# A nanobody interface on a glutaredoxin family protein from Priestia

## The starting design

The starting design was a 114-residue nanobody (VHH), modelled against a helix and the adjoining loop and strand of a glutaredoxin family protein from *Priestia*. All structures and rankings described here came from computation, with no experimental measurement behind them.

Target sequence: MQEIIVYSSEHCVHCRNLKKWLLESKIDFKEKDVSIEKNKTEFLTYNETGIPLTIIKDKNKEKRILGFSLKEIRKTLVEETDISTKGNL

Starting nanobody: QVQLVESGGGLVQAGGSLRLSCAASGSISSSYVMGWYRQAPGKQRELVAAINSAGSTFYADSVKGRFTLSRDNAKNTVYLQMNSLKPEDTAVYYCNVAIRREYWGQGTQVTVSS

Co-folded model of the target and the binder:
């Protein structure tokens, strides 16, 4: 379905809060810790000013959400799936 | 239809250790989130530790460095190793797994005496 990537750091409070929310919401994602050089290099190619940076990919579309912006993440996920059924993906 | 059975709870002295197990009746290899929640009397259920399909982990600040989440996909089992237990860790601990839908275990009591 969608691929969700989060660039983050262990010492980033907003990153920890976003990760907690994603896990509690049962939204799968790939975390890329920017303390790891490969991930830092990838992160820098986006030329964004900070973390967390959430990348939501769906087919040919990519959305970039900077910061702990749960409203924007929810909006993006709902628009792509349009599913509000409990207990299903 | 996945059933989760928690085990390993009990009474332990402060500073002690317990290992919680959560055995699933079906395959958890397609699970995209697994973890443990706890609920102490008069408090809301809180996330203790979780891991997703990509291996990203979360630990509550109150347990970081003392608790370790692990999984064995071959045995369809999720573990929580709890070291350096404190009385404030006293709670019912619930295993939680998301595959196509969310599944919960019945809970296992952990009591830490001072």
């Amino acid at each position: 379905m969608q691929e969700i990537i989060v660039y983050s750091s262990e010492h980033c409070v907003h990153c920890r809060n976003l990760k907690k929310w994603l896990l509690e919401s049962k939204i799968d994602f790939k975390e890329k810790d920017v303390s790891i050089e490969k991930n830092k290099t990838e992160f820098l190619t986006y030329n964004e000013t900070g973390i967390p940076l959430t990348i939501i990919k769906d087919k040919n579309k990519e959305k970039r959400i900077l910061g702990f912006s749960l409203k924007e993440i929810r909006k993006t996920l709902v628009e792509e799936t349009d599913i509000s059924t409990k207990g299903n993906l | 239809q996945v059933q989760l059975v928690e085990s390993g709870g009990g009474l332990v002295q402060a500073g002690g250790s317990l290992r919680l197990s959560c055995a699933a009746s079906g395959s958890i290899s397609s699970s995209y989130v697994m973890g443990w929640y706890r609920q102490a009397p008069g408090k809301q259920r809180e996330l203790v530790a979780a891991i997703n399909s990509a291996g990203s982990t979360f630990y509550a600040d109150s347990v970081k460095g003392r608790f370790t989440l692990s999984r064995d996909n071959a045995k369809n089992t999720v573990y929580l190793q709890m070291n350096s237990l404190k009385p404030e860790d006293t709670a019912v601990y619930y295993c939680n797994v998301a595959i196509r839908r969310e599944y919960w275990g019945q809970g296992t009591q952990v009591t830490v005496s001072s």

Residues are numbered sequentially along each chain, without an antibody numbering scheme. The target's K26 was surrounded by binder side chains: Y37 and N96 hydrogen-bonded to it, E102 formed a salt bridge with it, and Y32, V33 and A98 lay against it. CDR2 ran along the target from D28 to E31, while binder residues V33, L47, A50 and F58 covered the target helix around K20, L23 and E24. Each variant carried one change to the working design, meaning the best-ranked sequence up to that point, and was compared with it.

## CDR2 along the target's loop and strand

The first variant changed N to H at position 52, where the asparagine had hydrogen-bonded to the target's D28 and to the backbone of F29. It ranked far worse, and the nanobody could not be placed with confidence. A histidine ring can donate and accept hydrogen bonds, but probably could not reproduce the geometry of the small amide.

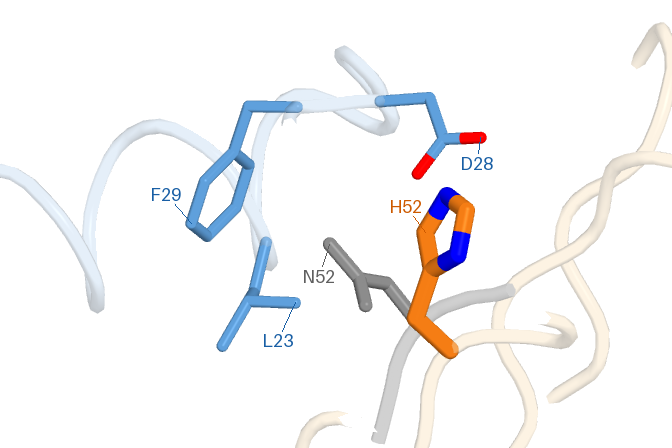
N to H at position 52, overlaid on the earlier pose, with the old side chain in gray, the new one in orange and target residues L23, D28 and F29 in blue. Here and below, any dashes link polar atoms that lie close in one sampled model; a bond that most other predictions lack is treated as absent in the text.

Binder S56 rested against the target's F29 and hydrogen-bonded to E31. Changing S to G at position 56 produced a much worse ranking, with no reliable model of the complex. Glycine removed the hydroxyl that had reached E31 and may also have loosened the loop.

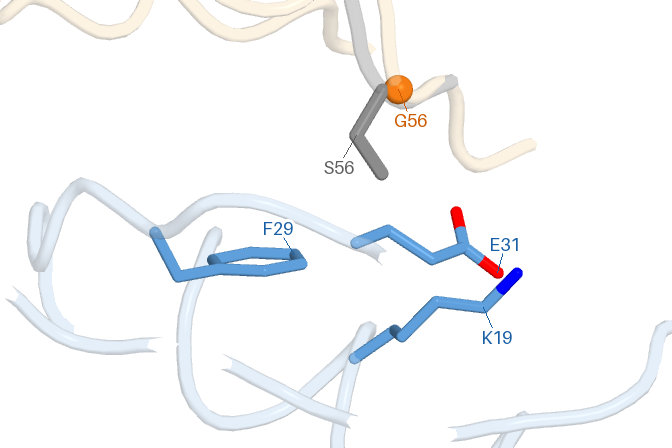
S to G at position 56, with target residues K19, F29 and E31.

A change of N to L at position 52 again replaced the amide bonded to the target's D28 and F29. This variant ranked far below the working design, and its placement was uncertain. Leucine is close to asparagine in size but its side chain cannot hydrogen-bond, which suggested that filling the space was insufficient.

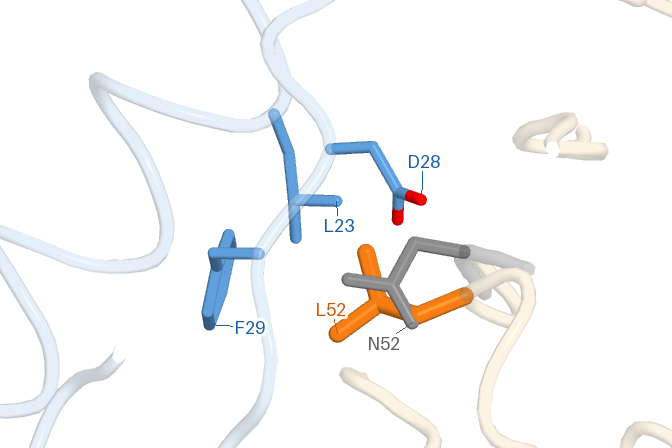
N to L at position 52, with target residues L23, D28 and F29.

## The helix face and the CDR3 loop

The methyl group of binder A50 touched L23 on the target helix. With A to K at position 50, the design ranked far worse. No dependable arrangement emerged, plausibly because a long, charged side chain did not fit a close contact with leucine.

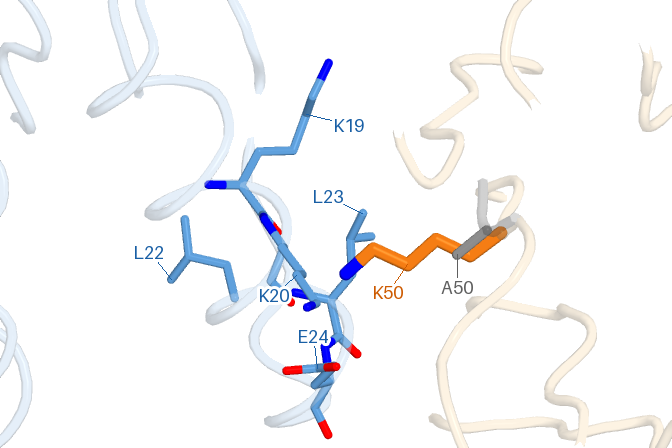
A to K at position 50, overlaid on the earlier pose, with target residues K19, K20, L22, L23 and E24.

In CDR3, R to D at position 100 reversed the charge of a residue that had no consistent contact with the target. The ranking was far worse, and the prediction did not settle on a binding mode. The contacts did not explain this result, although an effect on loop shape or longer-range electrostatics was possible.

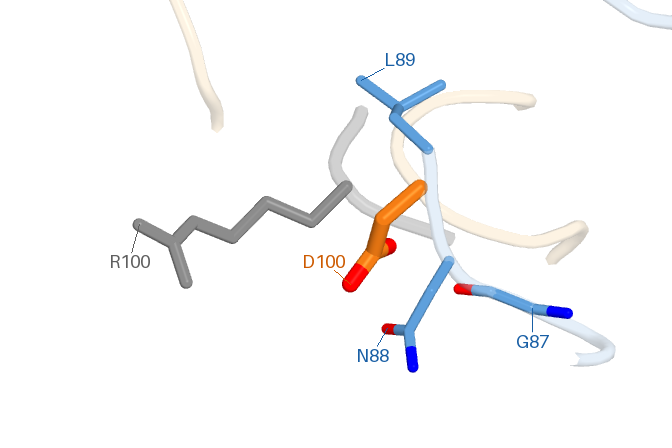
R to D at position 100, overlaid on the earlier pose, with target residues G87, N88 and L89.

The change of A to D at position 50 put an acid in place of the methyl beside the target's L23. It too ranked much worse and left the complex poorly defined. Since both charges fared badly here, the likely problem was added bulk or the burial of a charge of either sign.

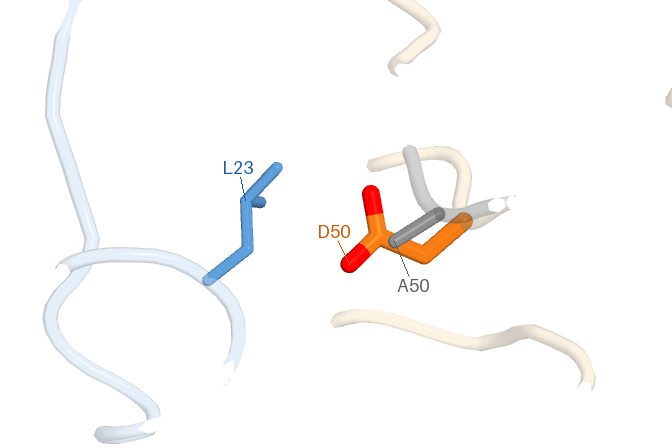
A to D at position 50, overlaid on the earlier pose, with target residue L23.

## CDR1 and CDR2 around the target's D28

In CDR1, Y to Q at position 32 replaced an aromatic ring that lay against the target's K26 and D28. The variant ranked better and became the working design. Q32 still touched D28 but no longer reached K26. A slimmer, flexible polar side chain may have suited this charged patch, though no new hydrogen bond appeared to account for the gain.

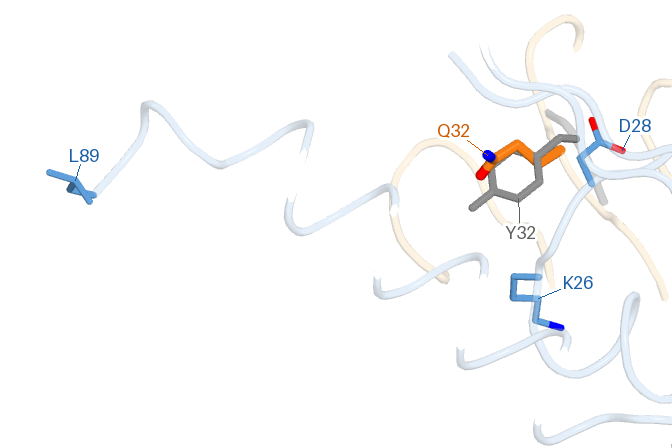
Y to Q at position 32, with target residues K26, D28 and L89.

With Q32 carried forward, S to H at position 56 altered the serine that contacted the target's F29 and E31. The result ranked far worse and yielded no trustworthy structure. As with glycine, loss of the hydroxyl's bond to E31 was a likely cause, and the rigid ring may have been hard to accommodate.

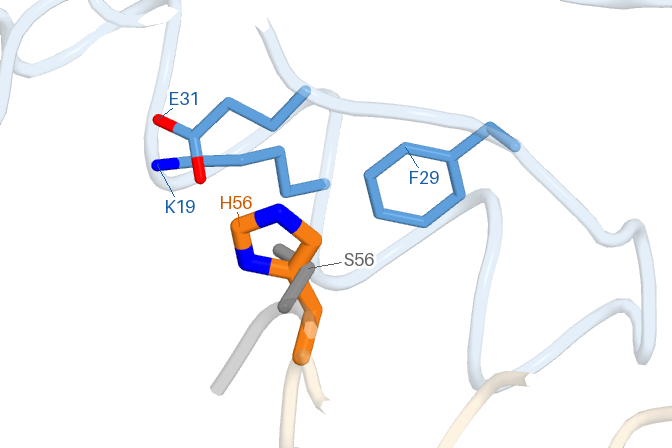
S to H at position 56, with target residues K19, F29 and E31.

In the working design, binder N52 now touched the target's L23 as well as bonding to D28 and F29. A variant with N to W at position 52 ranked worse. The tryptophan spread across target residues K19, L22, L23, D28 and F29 and hydrogen-bonded to the backbone of I27. Elsewhere, binder L47 shifted from the target's E24 to L23, while binder S56 and F58 lost contact with F29 and L23, respectively. The broader packing apparently did not repay the loss of the asparagine's bonds and the disturbance to its neighbours.

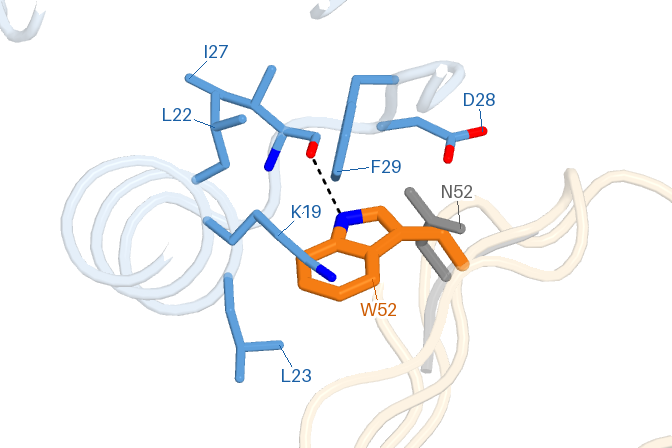
N to W at position 52, with target residues K19, L22, L23, I27, D28 and F29.

Binder V33 sat against both L23 and K26 of the target. Changing V to L at position 33 gave a far worse ranking, and no convincing fit was found. Both residues are hydrophobic, so the longer reach or different branching of leucine was the probable difficulty.

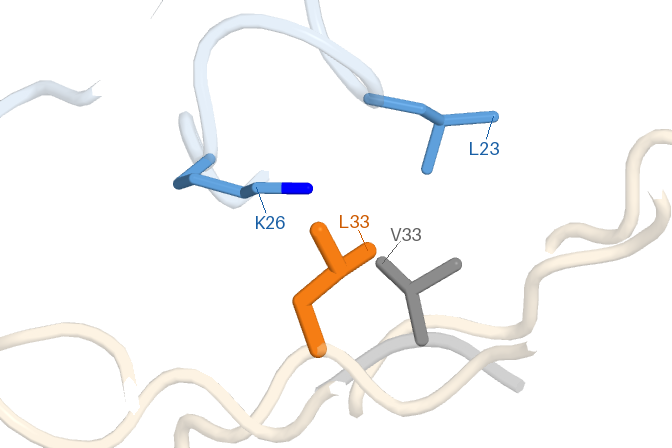
V to L at position 33, with target residues L23 and K26.

The change of N to R at position 52 exchanged the amide contacting the target's L23, D28 and F29 for a long, positive side chain. This variant ranked much worse, with its position on the target unresolved. Arginine could in principle pair with D28, but like the other replacements it presumably could not preserve the asparagine's short-range hydrogen bonds.

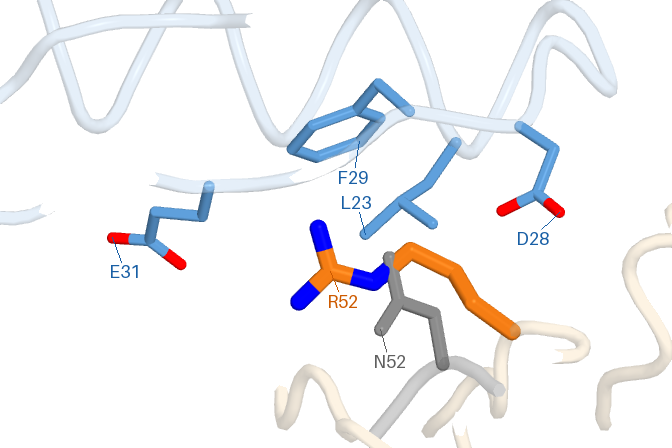
N to R at position 52, with target residues L23, D28, F29 and E31.

## CDR3 around the target's K26

Binder N96 hydrogen-bonded to the target's K26, and N to Q at position 96 lengthened its side chain by one methylene. The design ranked far worse and could not be modelled reliably on the target. Because the amide was retained, its exact position among the groups surrounding the lysine seemed to matter.

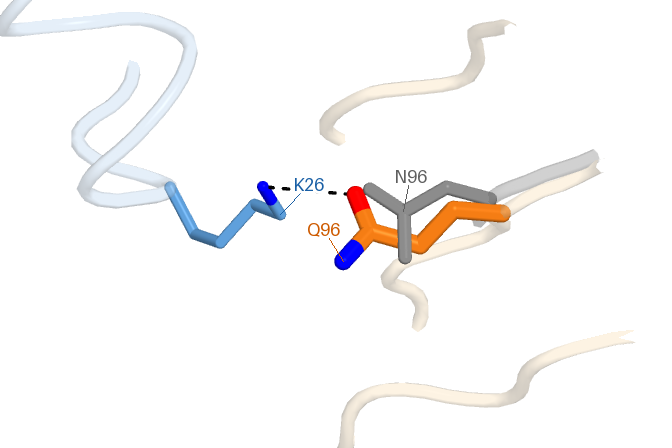
N to Q at position 96, with target residue K26.

Binder E102 lay along the same lysine and formed a salt bridge with it. After a change of E to F at position 102, the ranking was far worse and the binding mode unclear. Phenylalanine might still have covered the lysine's aliphatic stem, but it probably left the charged tip without a partner of opposite charge.

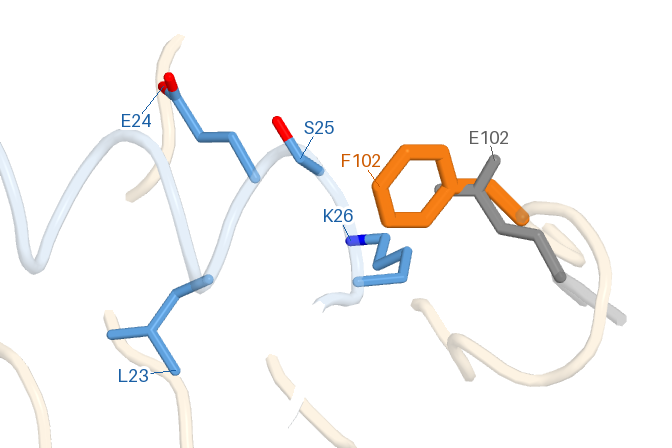
E to F at position 102, overlaid on the earlier pose, with target residues L23, E24, S25 and K26.

## The tip of CDR2

A change of S to L at position 56 replaced the serine beside the target's F29 and E31 with a hydrophobic residue. It ranked worse than the working design. L56 touched both target residues but made no hydrogen bond to E31. Binder A54 also lost contact with the target's K30, and the backbone of binder T57 lost its bond to the target's K19. Together with the glycine and histidine variants, this pointed to a preference for a small hydrogen-bonding side chain.

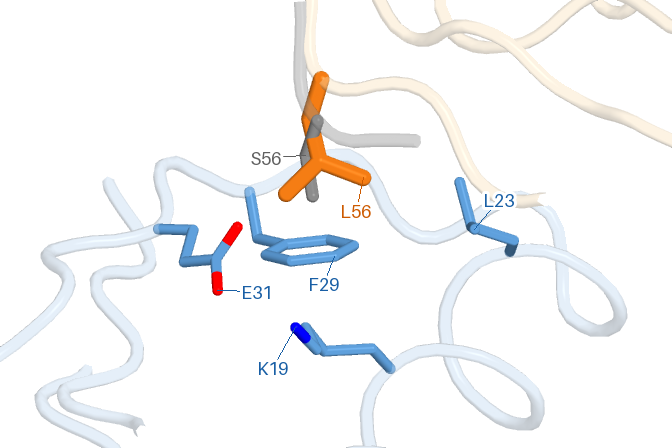
S to L at position 56, with target residues K19, L23, F29 and E31.

Binder A54 touched only K30 of the target. With A to W at position 54, the variant ranked better and replaced the working design. The tryptophan kept the K30 contact and extended to F29. This position probably had room for a large ring to cover more of the target without displacing the nearby hydrogen bonds.

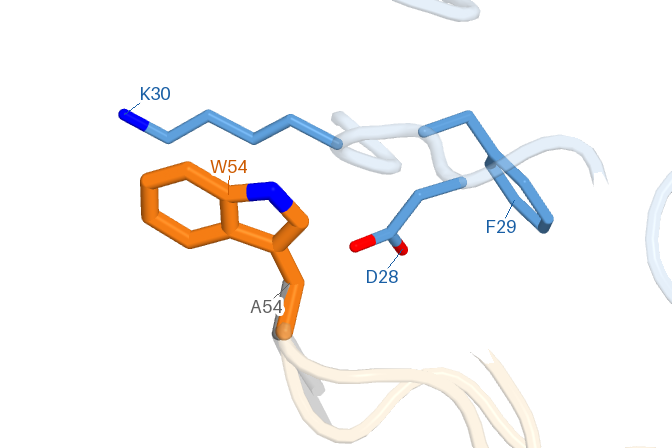
A to W at position 54, with target residues D28, F29 and K30.

In the design carrying Q32 and W54, binder S53 hydrogen-bonded to the target's D28 through both its side chain and its backbone. Changing S to G at position 53 led to a far worse ranking. The glycine only grazed D28, and neither bond remained. Loss of the backbone bond suggested that the serine had also helped to hold the turn in shape.

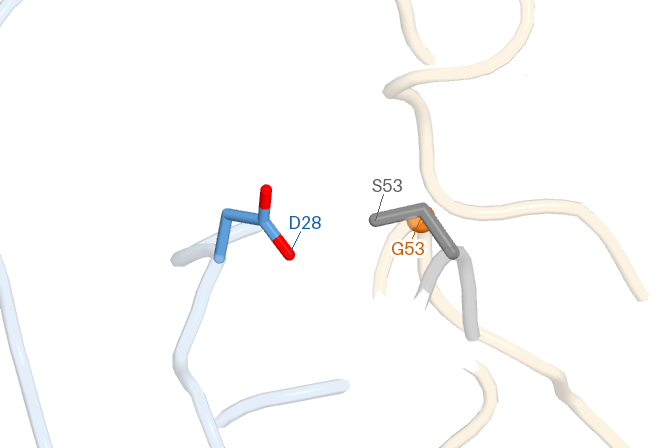
S to G at position 53, with target residue D28.

## The resulting interface

The best design combined Y to Q at position 32 with A to W at position 54. It ranked far better than the starting design, and its interface was predicted with moderate confidence.

Final nanobody: QVQLVESGGGLVQAGGSLRLSCAASGSISSSQVMGWYRQAPGKQRELVAAINSWGSTFYADSVKGRFTLSRDNAKNTVYLQMNSLKPEDTAVYYCNVAIRREYWGQGTQVTVSS

The original contacts of binder Y37, N96 and E102 with the target's K26 persisted, as did the CDR2 hydrogen bonds. In addition, the target's R16 now touched binder F58, hydrogen-bonded to the backbone of Y59 and formed a salt bridge with D61, though it remained near the like charge of binder K64. Binder R100 rested against the target's L89. These additions involved unchanged residues and could not be assigned to either change alone.

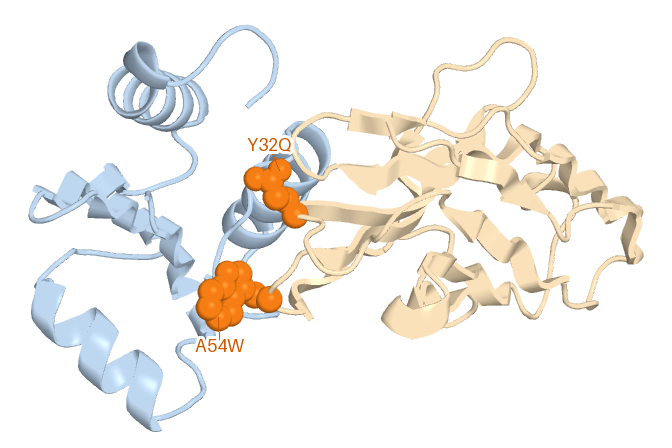
The whole final complex, with the target in pale blue, the binder in pale orange and the changed side chains Q32 and W54 as orange spheres.

## What the target asks of a binder

The predictions favored a binder that surrounded the target's K26 with an acid at position 102 and well-placed hydrogen-bonding groups at positions 96 and 37, although the latter was never varied. Along the target's D28 to E31, they favored the short polar side chains of N52, S53 and S56. Against the target's L23, the compact nonpolar V33 and A50 were preferred to the alternatives tried.

Predicted gains came from a flexible polar residue at position 32 and a large aromatic at position 54. The changes to avoid, on this evidence, were charge at position 50, extra length at 33 or 96, charge reversal at 100, loss of the acid at 102, and any exchange of the CDR2 hydrogen bonds for bulk or flexibility.